# Shaping a nanobody against universal stress protein

The surface this nanobody covers on universal stress protein is made of two helical stretches and the loops that follow them.

Target sequence: MKLLLIAAEIPTAATIREVIADAGEDSEVYVVAPALEDSPLRFWVSDVDDAIAKAKTAQEETVAKLQDGGVSARGDVGEAEPLQAAEDALAVFPADKVLLLAHEDDERAYREDELDDARKRLNVPVEVRRVERTES

Starting nanobody: QVQLQESGGGLVQAGGSLRLSCAASGSISRVAIWDWDRQAPGKQRELVATIGFLGSTTYADSVKGRFTISRDNAKNTVYLQMNSLKPEDTAVYYCNALIYLRGRPARDYWGQGTQVTVSS

Co-folded model of the target and the binder:
């Protein structure tokens, strides 16, 4: 199975175990970390560089955790908007399923009608999993 | 049917050592991740150590430098070498594993626990 994982932050150990289980044996996982922007700081180039650096670290750590569980994984940084990041990634990694990790306090809550539209646009199953932050 | 069997617990003097083992049996393809947890009386269960399929390890701060987790993939067995034991290490120790079964998705399994008691 090919799984596209959209994760802005490093998942908890519990979430990593769930992803390993979802991917299954002999699966391939592509990890994309959206480079989340802080809207008030859009004018500062260093703030964009910080977002990209945080996203790079998140996907690298997530990939390492998956590989340590015996799952074939690689990753990249994506666009700040998670569904756009998923669409871009699907062009180079035609996944069988998209899994979006969203924090329970994330203001960008996905409504079911938005997910249905995303499923049609992406033409693959899309699942959202709400998770706790790694720093909690 | 998968079963986790812990062994190696017991009573030991402070400063002593114990080695815990946990073996998985059944129709197993492979164990992805092993954990050791512990629960002391009146306290919440805490993660002690984790080891991944490729051997990467993580330890709770309270046991770093004293405990060593290791695994034998051929025997589907995990070990916890516990050195320089302290009375505060007294707890029931549980092994847990994320296991791939043949032709099935991976699932978590838990052992029944083994008592470790460290006397002063």
């Amino acid at each position: 199975m090919k799984l596209l994982l959209i994760a802005a932050e490093i998942p908890t150990a519990a979430t990593i175990r769930e992803v390993i289980a979802d991917a299954g044996e002999d699966s391939e996982v592509y990890v994309v970390a959206p480079a989340l922007e802080d809207s008030p700081l859009r004018f500062w180039v260093s703030d964009v560089d910080d977002a990209i650096a945080k996203a790079k670290t998140a996907q690298e750590e997530t990939v390492a955790k998956l590989q340590d569980g015996g799952v074939s994984a690689r990753g990249d940084v994506g666009e700040a908007e998670p569904l756009q990041a998923a669409e871009d990634a699907l062009a180079v990694f035609p996944a069988d399923k998209v899994l979006l990790l969203a924090h329970e306090d994330d203001e960008r809550a996905y409504r079911e009608d938005e997910l249905d539209d995303a499923r049609k646009r992406l033409n693959v199953p899309v699942e959202v999993r709400r998770v706790e932050r790694t720093e909690s | 049917q998968v079963q986790l069997q812990e062994s190696g617990g017991g009573l030991v003097q402070a400063g002593g050592s114990l080695r815990l083992s946990c073996a998985a049996s059944g129709s197993i393809s492979r164990v992805a991740i092993w954990d050791w947890d512990r629960q002391a009386p009146g306290k919440q269960r805490e993660l002690v150590a984790t080891i991944g399929f490729l051997g990467s390890t993580t330890y709770a701060d309270s046991v770093k430098g004293r405990f060593t987790i290791s695994r034998d993939n051929a025997k589907n067995t995990v070990y916890l070498q516990m050195n320089s034991l302290k009375p505060e290490d007294t707890a029931v120790y549980y092994c847990n594993a994320l296991i791939y079964l043949r032709g099935r998705p991976a699932r978590d399994y838990w052992g029944q626990g083994t008592q470790v008691t460290v006397s002063s």

The patch includes target Arg17, Ile20, Ala21, Gln67, Asp68 and Gly69 in helices, and Gly24, Glu25, Gly70 and Val71 in loops. Numbering is sequential along each chain and follows no antibody scheme. Every structure and outcome here comes from computation, with nothing measured in an assay. Each variant is built on and compared with the best design so far, called the current lead.

## CDR3 and CDR1 at the target's first helix

Problem: What does Ala106Gly, in the binder's CDR3 loop, do?

Solution: It is predicted to improve binding and becomes the current lead. The starting design cannot be placed reliably, whereas Gly106 forms a backbone-to-backbone hydrogen bond with target Ala21. Removing the methyl group may let the main chains approach.

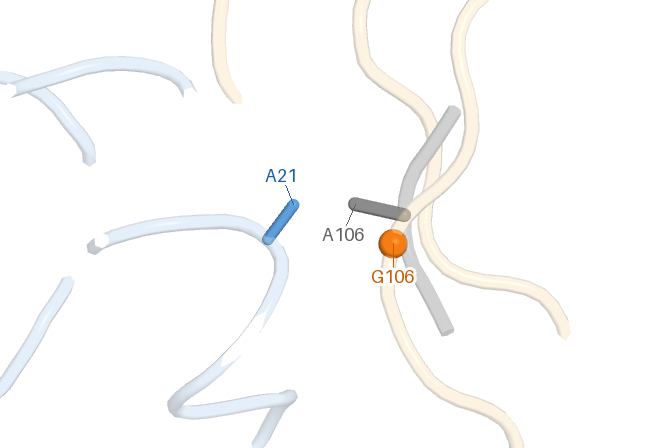
Ala106Gly beside target Ala21, with the old side chain in gray, the new in orange and the target in blue. In every panel, a dashed line is a polar contact in that particular model; the text goes by what most predictions agree on, which may be fewer bonds.

Problem: How does Asp35Thr/Asp108Asn, in CDR1 and CDR3, fare?

Solution: Predicted affinity decreases sharply. Both aspartates form salt bridges with target Arg17 in the current lead, and the variant has no dependable binding mode. Lost charge pairing is a likely cause, though neither substitution is tested alone.

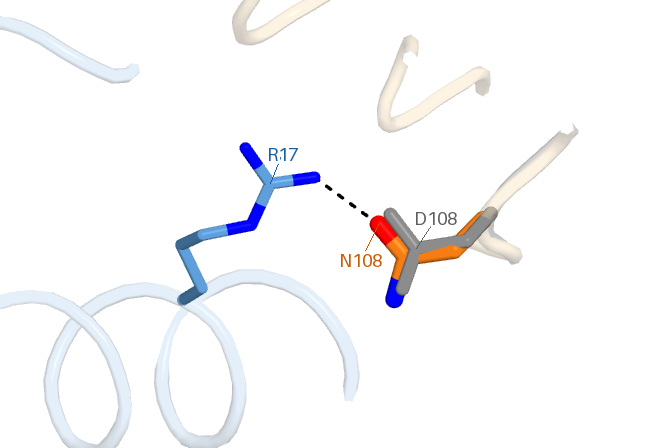
Asp108Asn with target Arg17.

## CDR1 and CDR2 around the helix ends

Problem: What follows from Ser29Thr/Phe53Arg, in CDR1 and CDR2?

Solution: The calculation strongly disfavors the pair, leaving its placement uncertain. In the current lead, Ser29 hydrogen-bonds to target Glu25, while Phe53 lies against target Gly69 and Gly70 and shares a backbone hydrogen bond with Asp68. Glycines expose flat backbone that may suit a ring better than a charged chain, but Thr29 could also contribute.

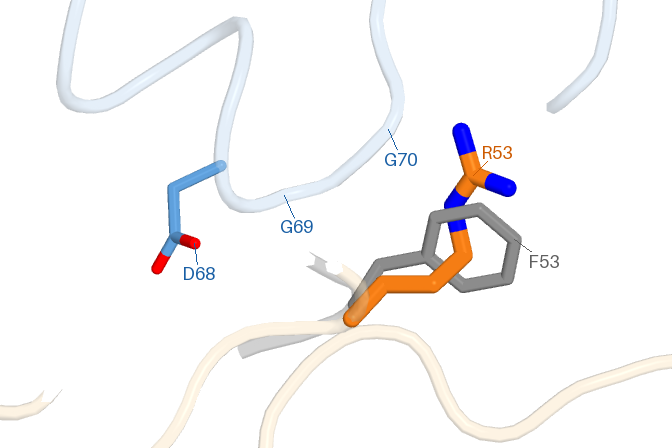
Phe53Arg with target Asp68, Gly69 and Gly70.

Problem: What is the effect of Ser56Trp in CDR2?

Solution: It is predicted to impair binding severely. Ser56 sits against target Asp68 and hydrogen-bonds to it through the binder's backbone. With tryptophan no convincing complex emerges, perhaps because the large ring lacks room.

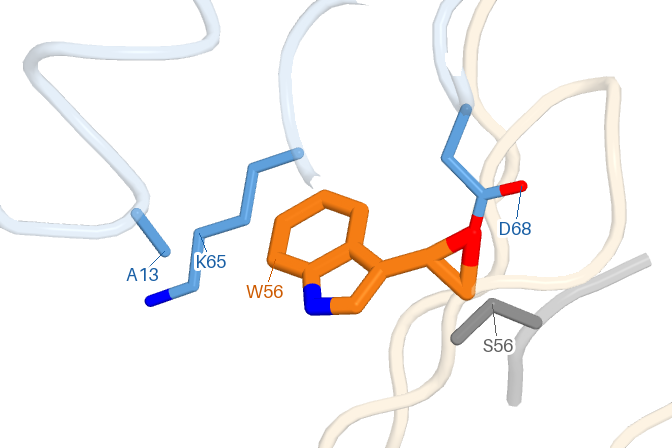
Ser56Trp with target Ala13, Lys65 and Asp68.

Problem: How does Arg30Lys in CDR1 compare?

Solution: Predicted affinity is about unchanged, so Arg30 stays. Lysine trades the salt bridge to target Glu25 for packing against it, and keeps the hydrogen bond to the target's Gly70 backbone. Either long, positively charged donor seems adequate.

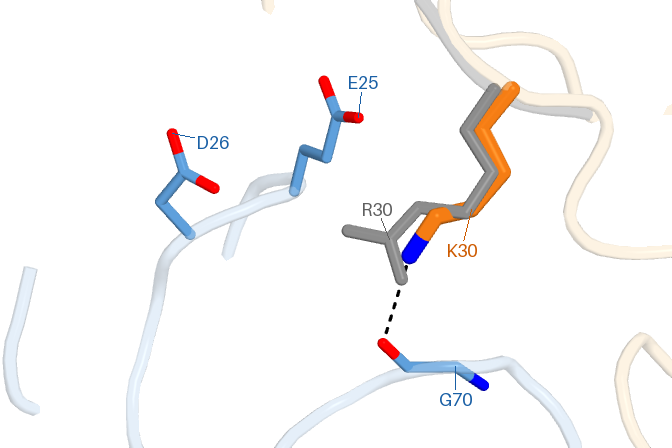
Arg30Lys with target Glu25, Asp26 and Gly70.

## CDR1 against target Arg17

Problem: What happens with Ile33Gln?

Solution: It is computed to be highly unfavorable. Ile33 rests against target Arg17, while the glutamine variant has no reliable placement. A polar amide is probably a poor partner for arginine's hydrocarbon stem.

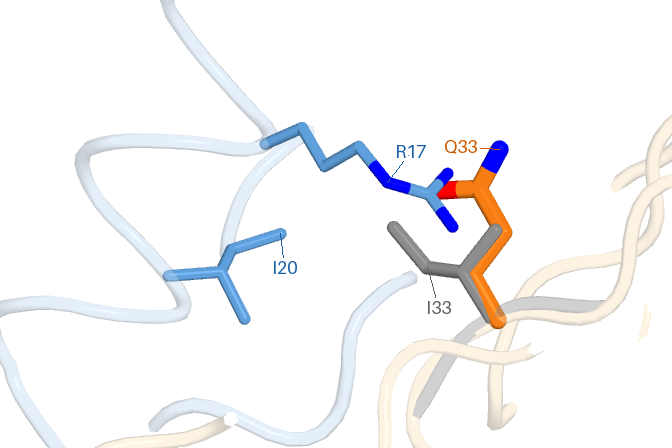
Ile33Gln laid onto the earlier design's pose, with target Arg17 and Ile20.

Problem: And with Ile33Val?

Solution: Predicted affinity decreases, though less than with glutamine. The complex is again uncertain. Valine is nonpolar but one carbon smaller, so it may not reach target Arg17 as isoleucine does.

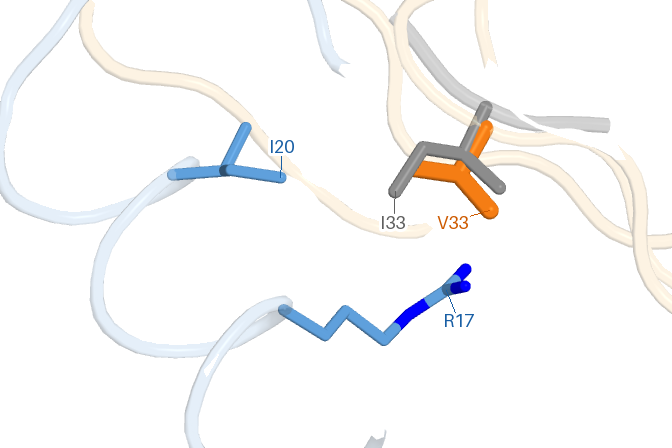
Ile33Val with target Arg17 and Ile20.

## CDR2 and CDR3 over the target's glycines

Problem: What does Gly52Ser/Phe53Tyr do in CDR2?

Solution: The pair is favored by the calculation, and both substitutions carry forward. Gly52 only grazes target Asp68, whereas serine presses against it and hydrogen-bonds to its backbone. Tyr53 keeps a ring over target Gly69 and Gly70, although the backbone hydrogen bonds from binder positions 53 and 56 to Asp68 disappear. The serine's contacts may help, but the two effects cannot be separated.

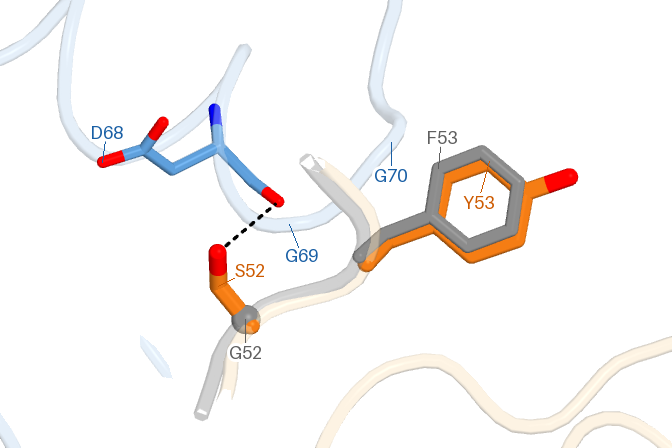
Gly52Ser/Phe53Tyr with target Asp68, Gly69 and Gly70.

Problem: How does Tyr100Leu in CDR3 turn out?

Solution: Predicted affinity increases, and Leu100 joins the current lead. It gives up tyrosine's hydrogen bond to the target's Ile20 backbone but still covers Gly24 and Glu25. Elsewhere, binder Ser29 gains packing against target Glu25, and binder Ser56 a hydrogen bond to target Asp68. The smaller side chain may let neighboring loops settle.

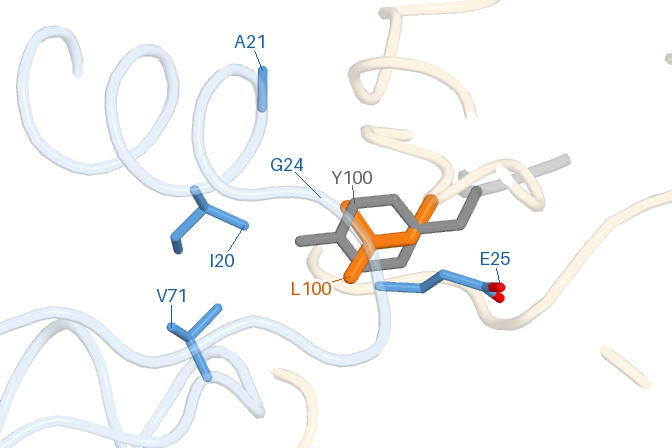
Tyr100Leu with target Ile20, Ala21, Gly24, Glu25 and Val71.

## Around target Arg17 and Glu25

Problem: What comes of Asp108Trp in CDR3?

Solution: It is computed to be roughly neutral and is not kept. Tryptophan still touches target Arg17 without the salt bridge, and binder Thr50 gains a hydrogen bond to that arginine. This particular charge pair appears replaceable.

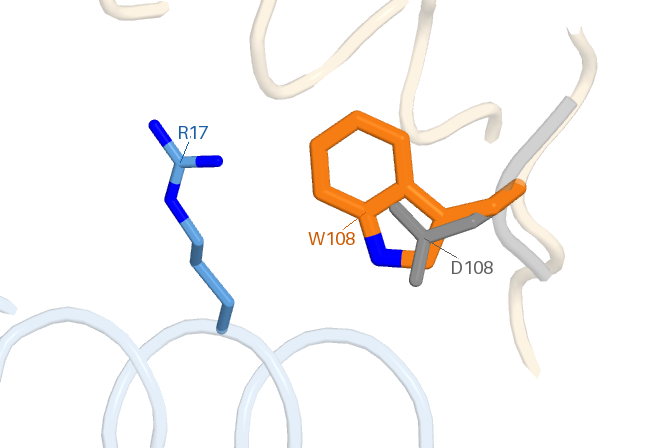
Asp108Trp with target Arg17.

Problem: What about Arg30Asn in CDR1?

Solution: It is predicted to impair binding. Arginine's hydrogen bond to the target's Gly70 backbone is lost, and asparagine scarcely reaches Glu25, although binder Leu54 gains contact with target Gln67. Since lysine is tolerated, length or positive charge probably matters.

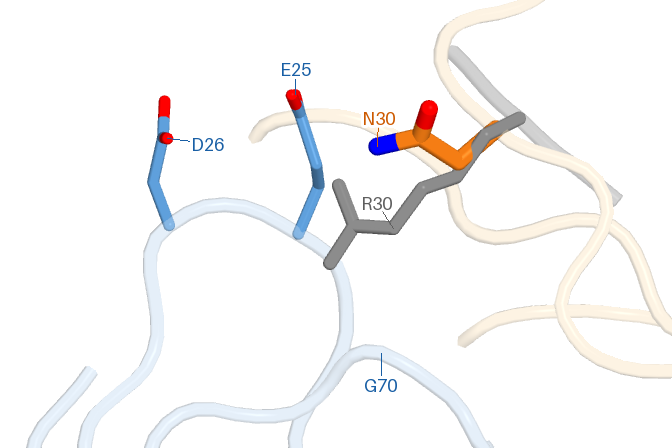
Arg30Asn with target Glu25, Asp26 and Gly70.

Problem: How does Ile33Phe in CDR1 fare?

Solution: It is computed to be favorable and enters the current lead. Isoleucine meets only target Arg17, while phenylalanine spans Arg17, Ile20 and Gly69. Binder Ala32 also gains contact with target Gly69, and Leu54 with target Gln67. Bridging both helices apparently outweighs the losses in CDR3: Leu98 leaves target Ala21, Leu100 leaves target Gly24, and Asp108 loses its salt bridge.

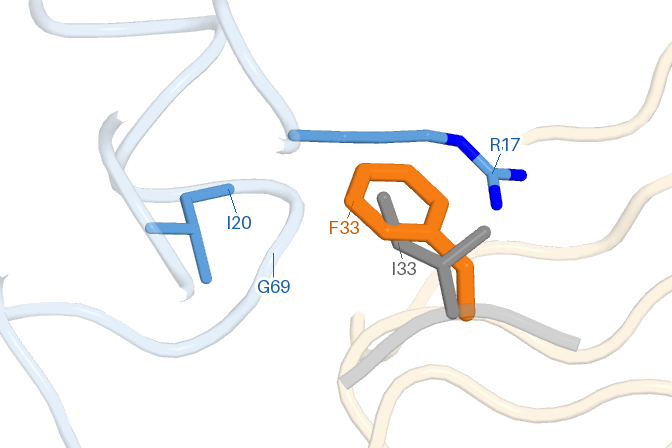
Ile33Phe with target Arg17, Ile20 and Gly69.

## Beside target Asp68 and Gly24

Problem: What results from Ser56Asp/Arg104Gly, in CDR2 and CDR3?

Solution: Predicted affinity holds about level, and neither substitution is adopted. Asp56 replaces serine's hydrogen bond to target Asp68 with packing that brings like charges together. Arg104 only brushes target Gly24, and glycine brushes Gly24 and Glu25. Binder Leu100 regains target Gly24 and the binder's Gly103 backbone hydrogen-bonds to target Glu25, while Arg30 stops packing there. Gains and losses may cancel.

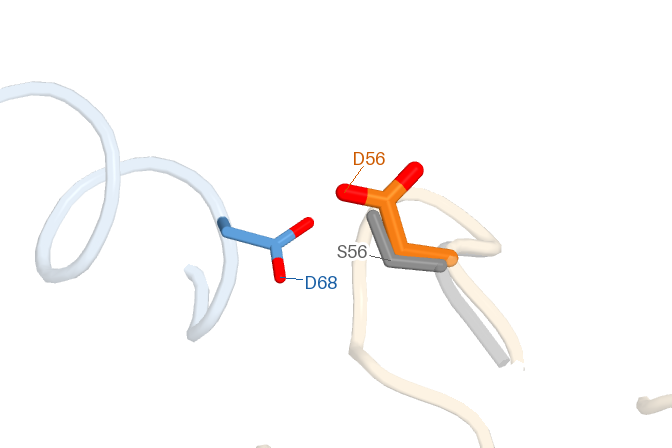
Ser56Asp with target Asp68.

Problem: What does Ser56Thr do?

Solution: The calculation shows no real preference, so serine remains. Both small side chains carry a hydroxyl, and both residues hydrogen-bond to target Asp68, which plausibly explains the tie.

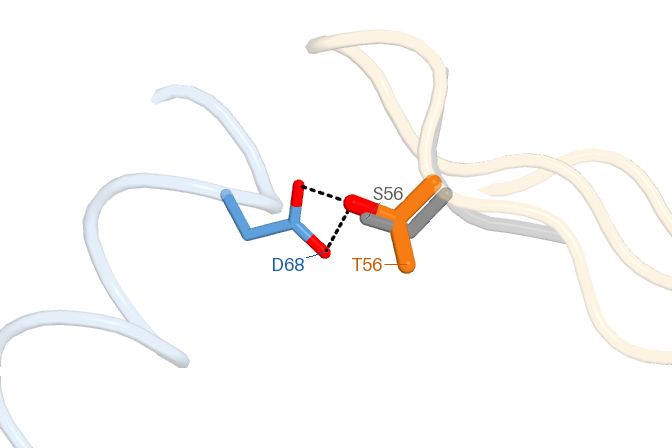
Ser56Thr with target Asp68.

## CDR1 between the helices

Problem: What is the effect of Phe33Leu?

Solution: It is disfavored by the calculation, so Phe33 stays. Leucine retains target Arg17 but misses Ile20 and Gly69, and binder Ala32 also loses Gly69. Binder Leu100 recovers target Gly24 and Asp108 its salt bridge to Arg17, yet these seem not to make up for the ring's reach.

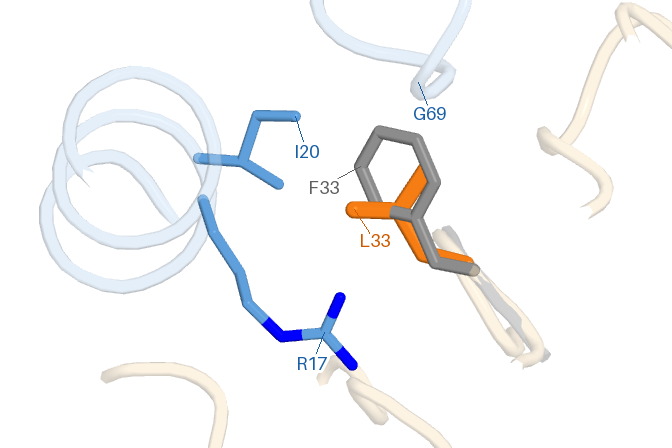
Phe33Leu with target Arg17, Ile20 and Gly69.

## The whole interface

The best design carries Ile33Phe/Gly52Ser/Phe53Tyr/Tyr100Leu/Ala106Gly. Its predicted binding is far better than the starting nanobody's, and its interface is modelled with confidence.

Final nanobody: QVQLQESGGGLVQAGGSLRLSCAASGSISRVAFWDWDRQAPGKQRELVATISYLGSTTYADSVKGRFTISRDNAKNTVYLQMNSLKPEDTAVYYCNALILLRGRPGRDYWGQGTQVTVSS

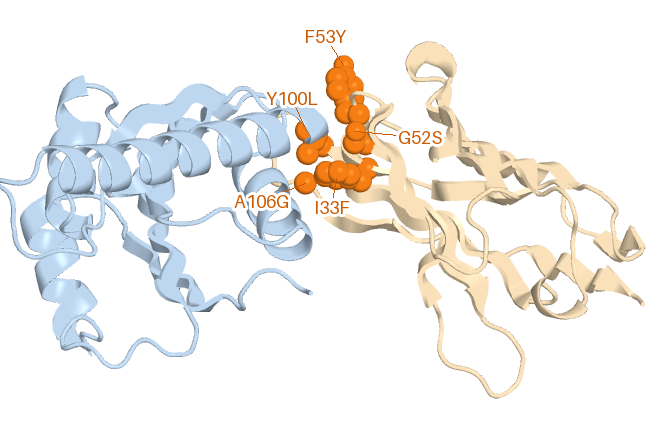
The final complex, with the target in pale blue, the binder in pale orange and side chains that differ from the start as orange spheres.

The predictions favor aromatic rings at binder position 33, spanning target Arg17, Ile20 and Gly69, and at 53, over target Gly69 and Gly70, though 53 is only changed in pairs. In CDR3 they favor Leu100 against target Ile20 and Glu25, and Gly106 bonded to the target's Ala21 backbone.

Polar contacts complete the modelled interface. Binder Asp35 pairs with target Arg17, Ser29 bonds to target Glu25, and a long basic residue at 30 reaches the target's Gly70 backbone. Small hydroxyl residues at 52 and 56, along with the backbone of 53 and 54, hold target Asp68.

The calculations argue against polar or smaller aliphatic residues at 33, a short amide at 30 and a bulky ring at 56. They also disfavor neutralizing Asp35 and Asp108 together, or combining Arg53 with Thr29.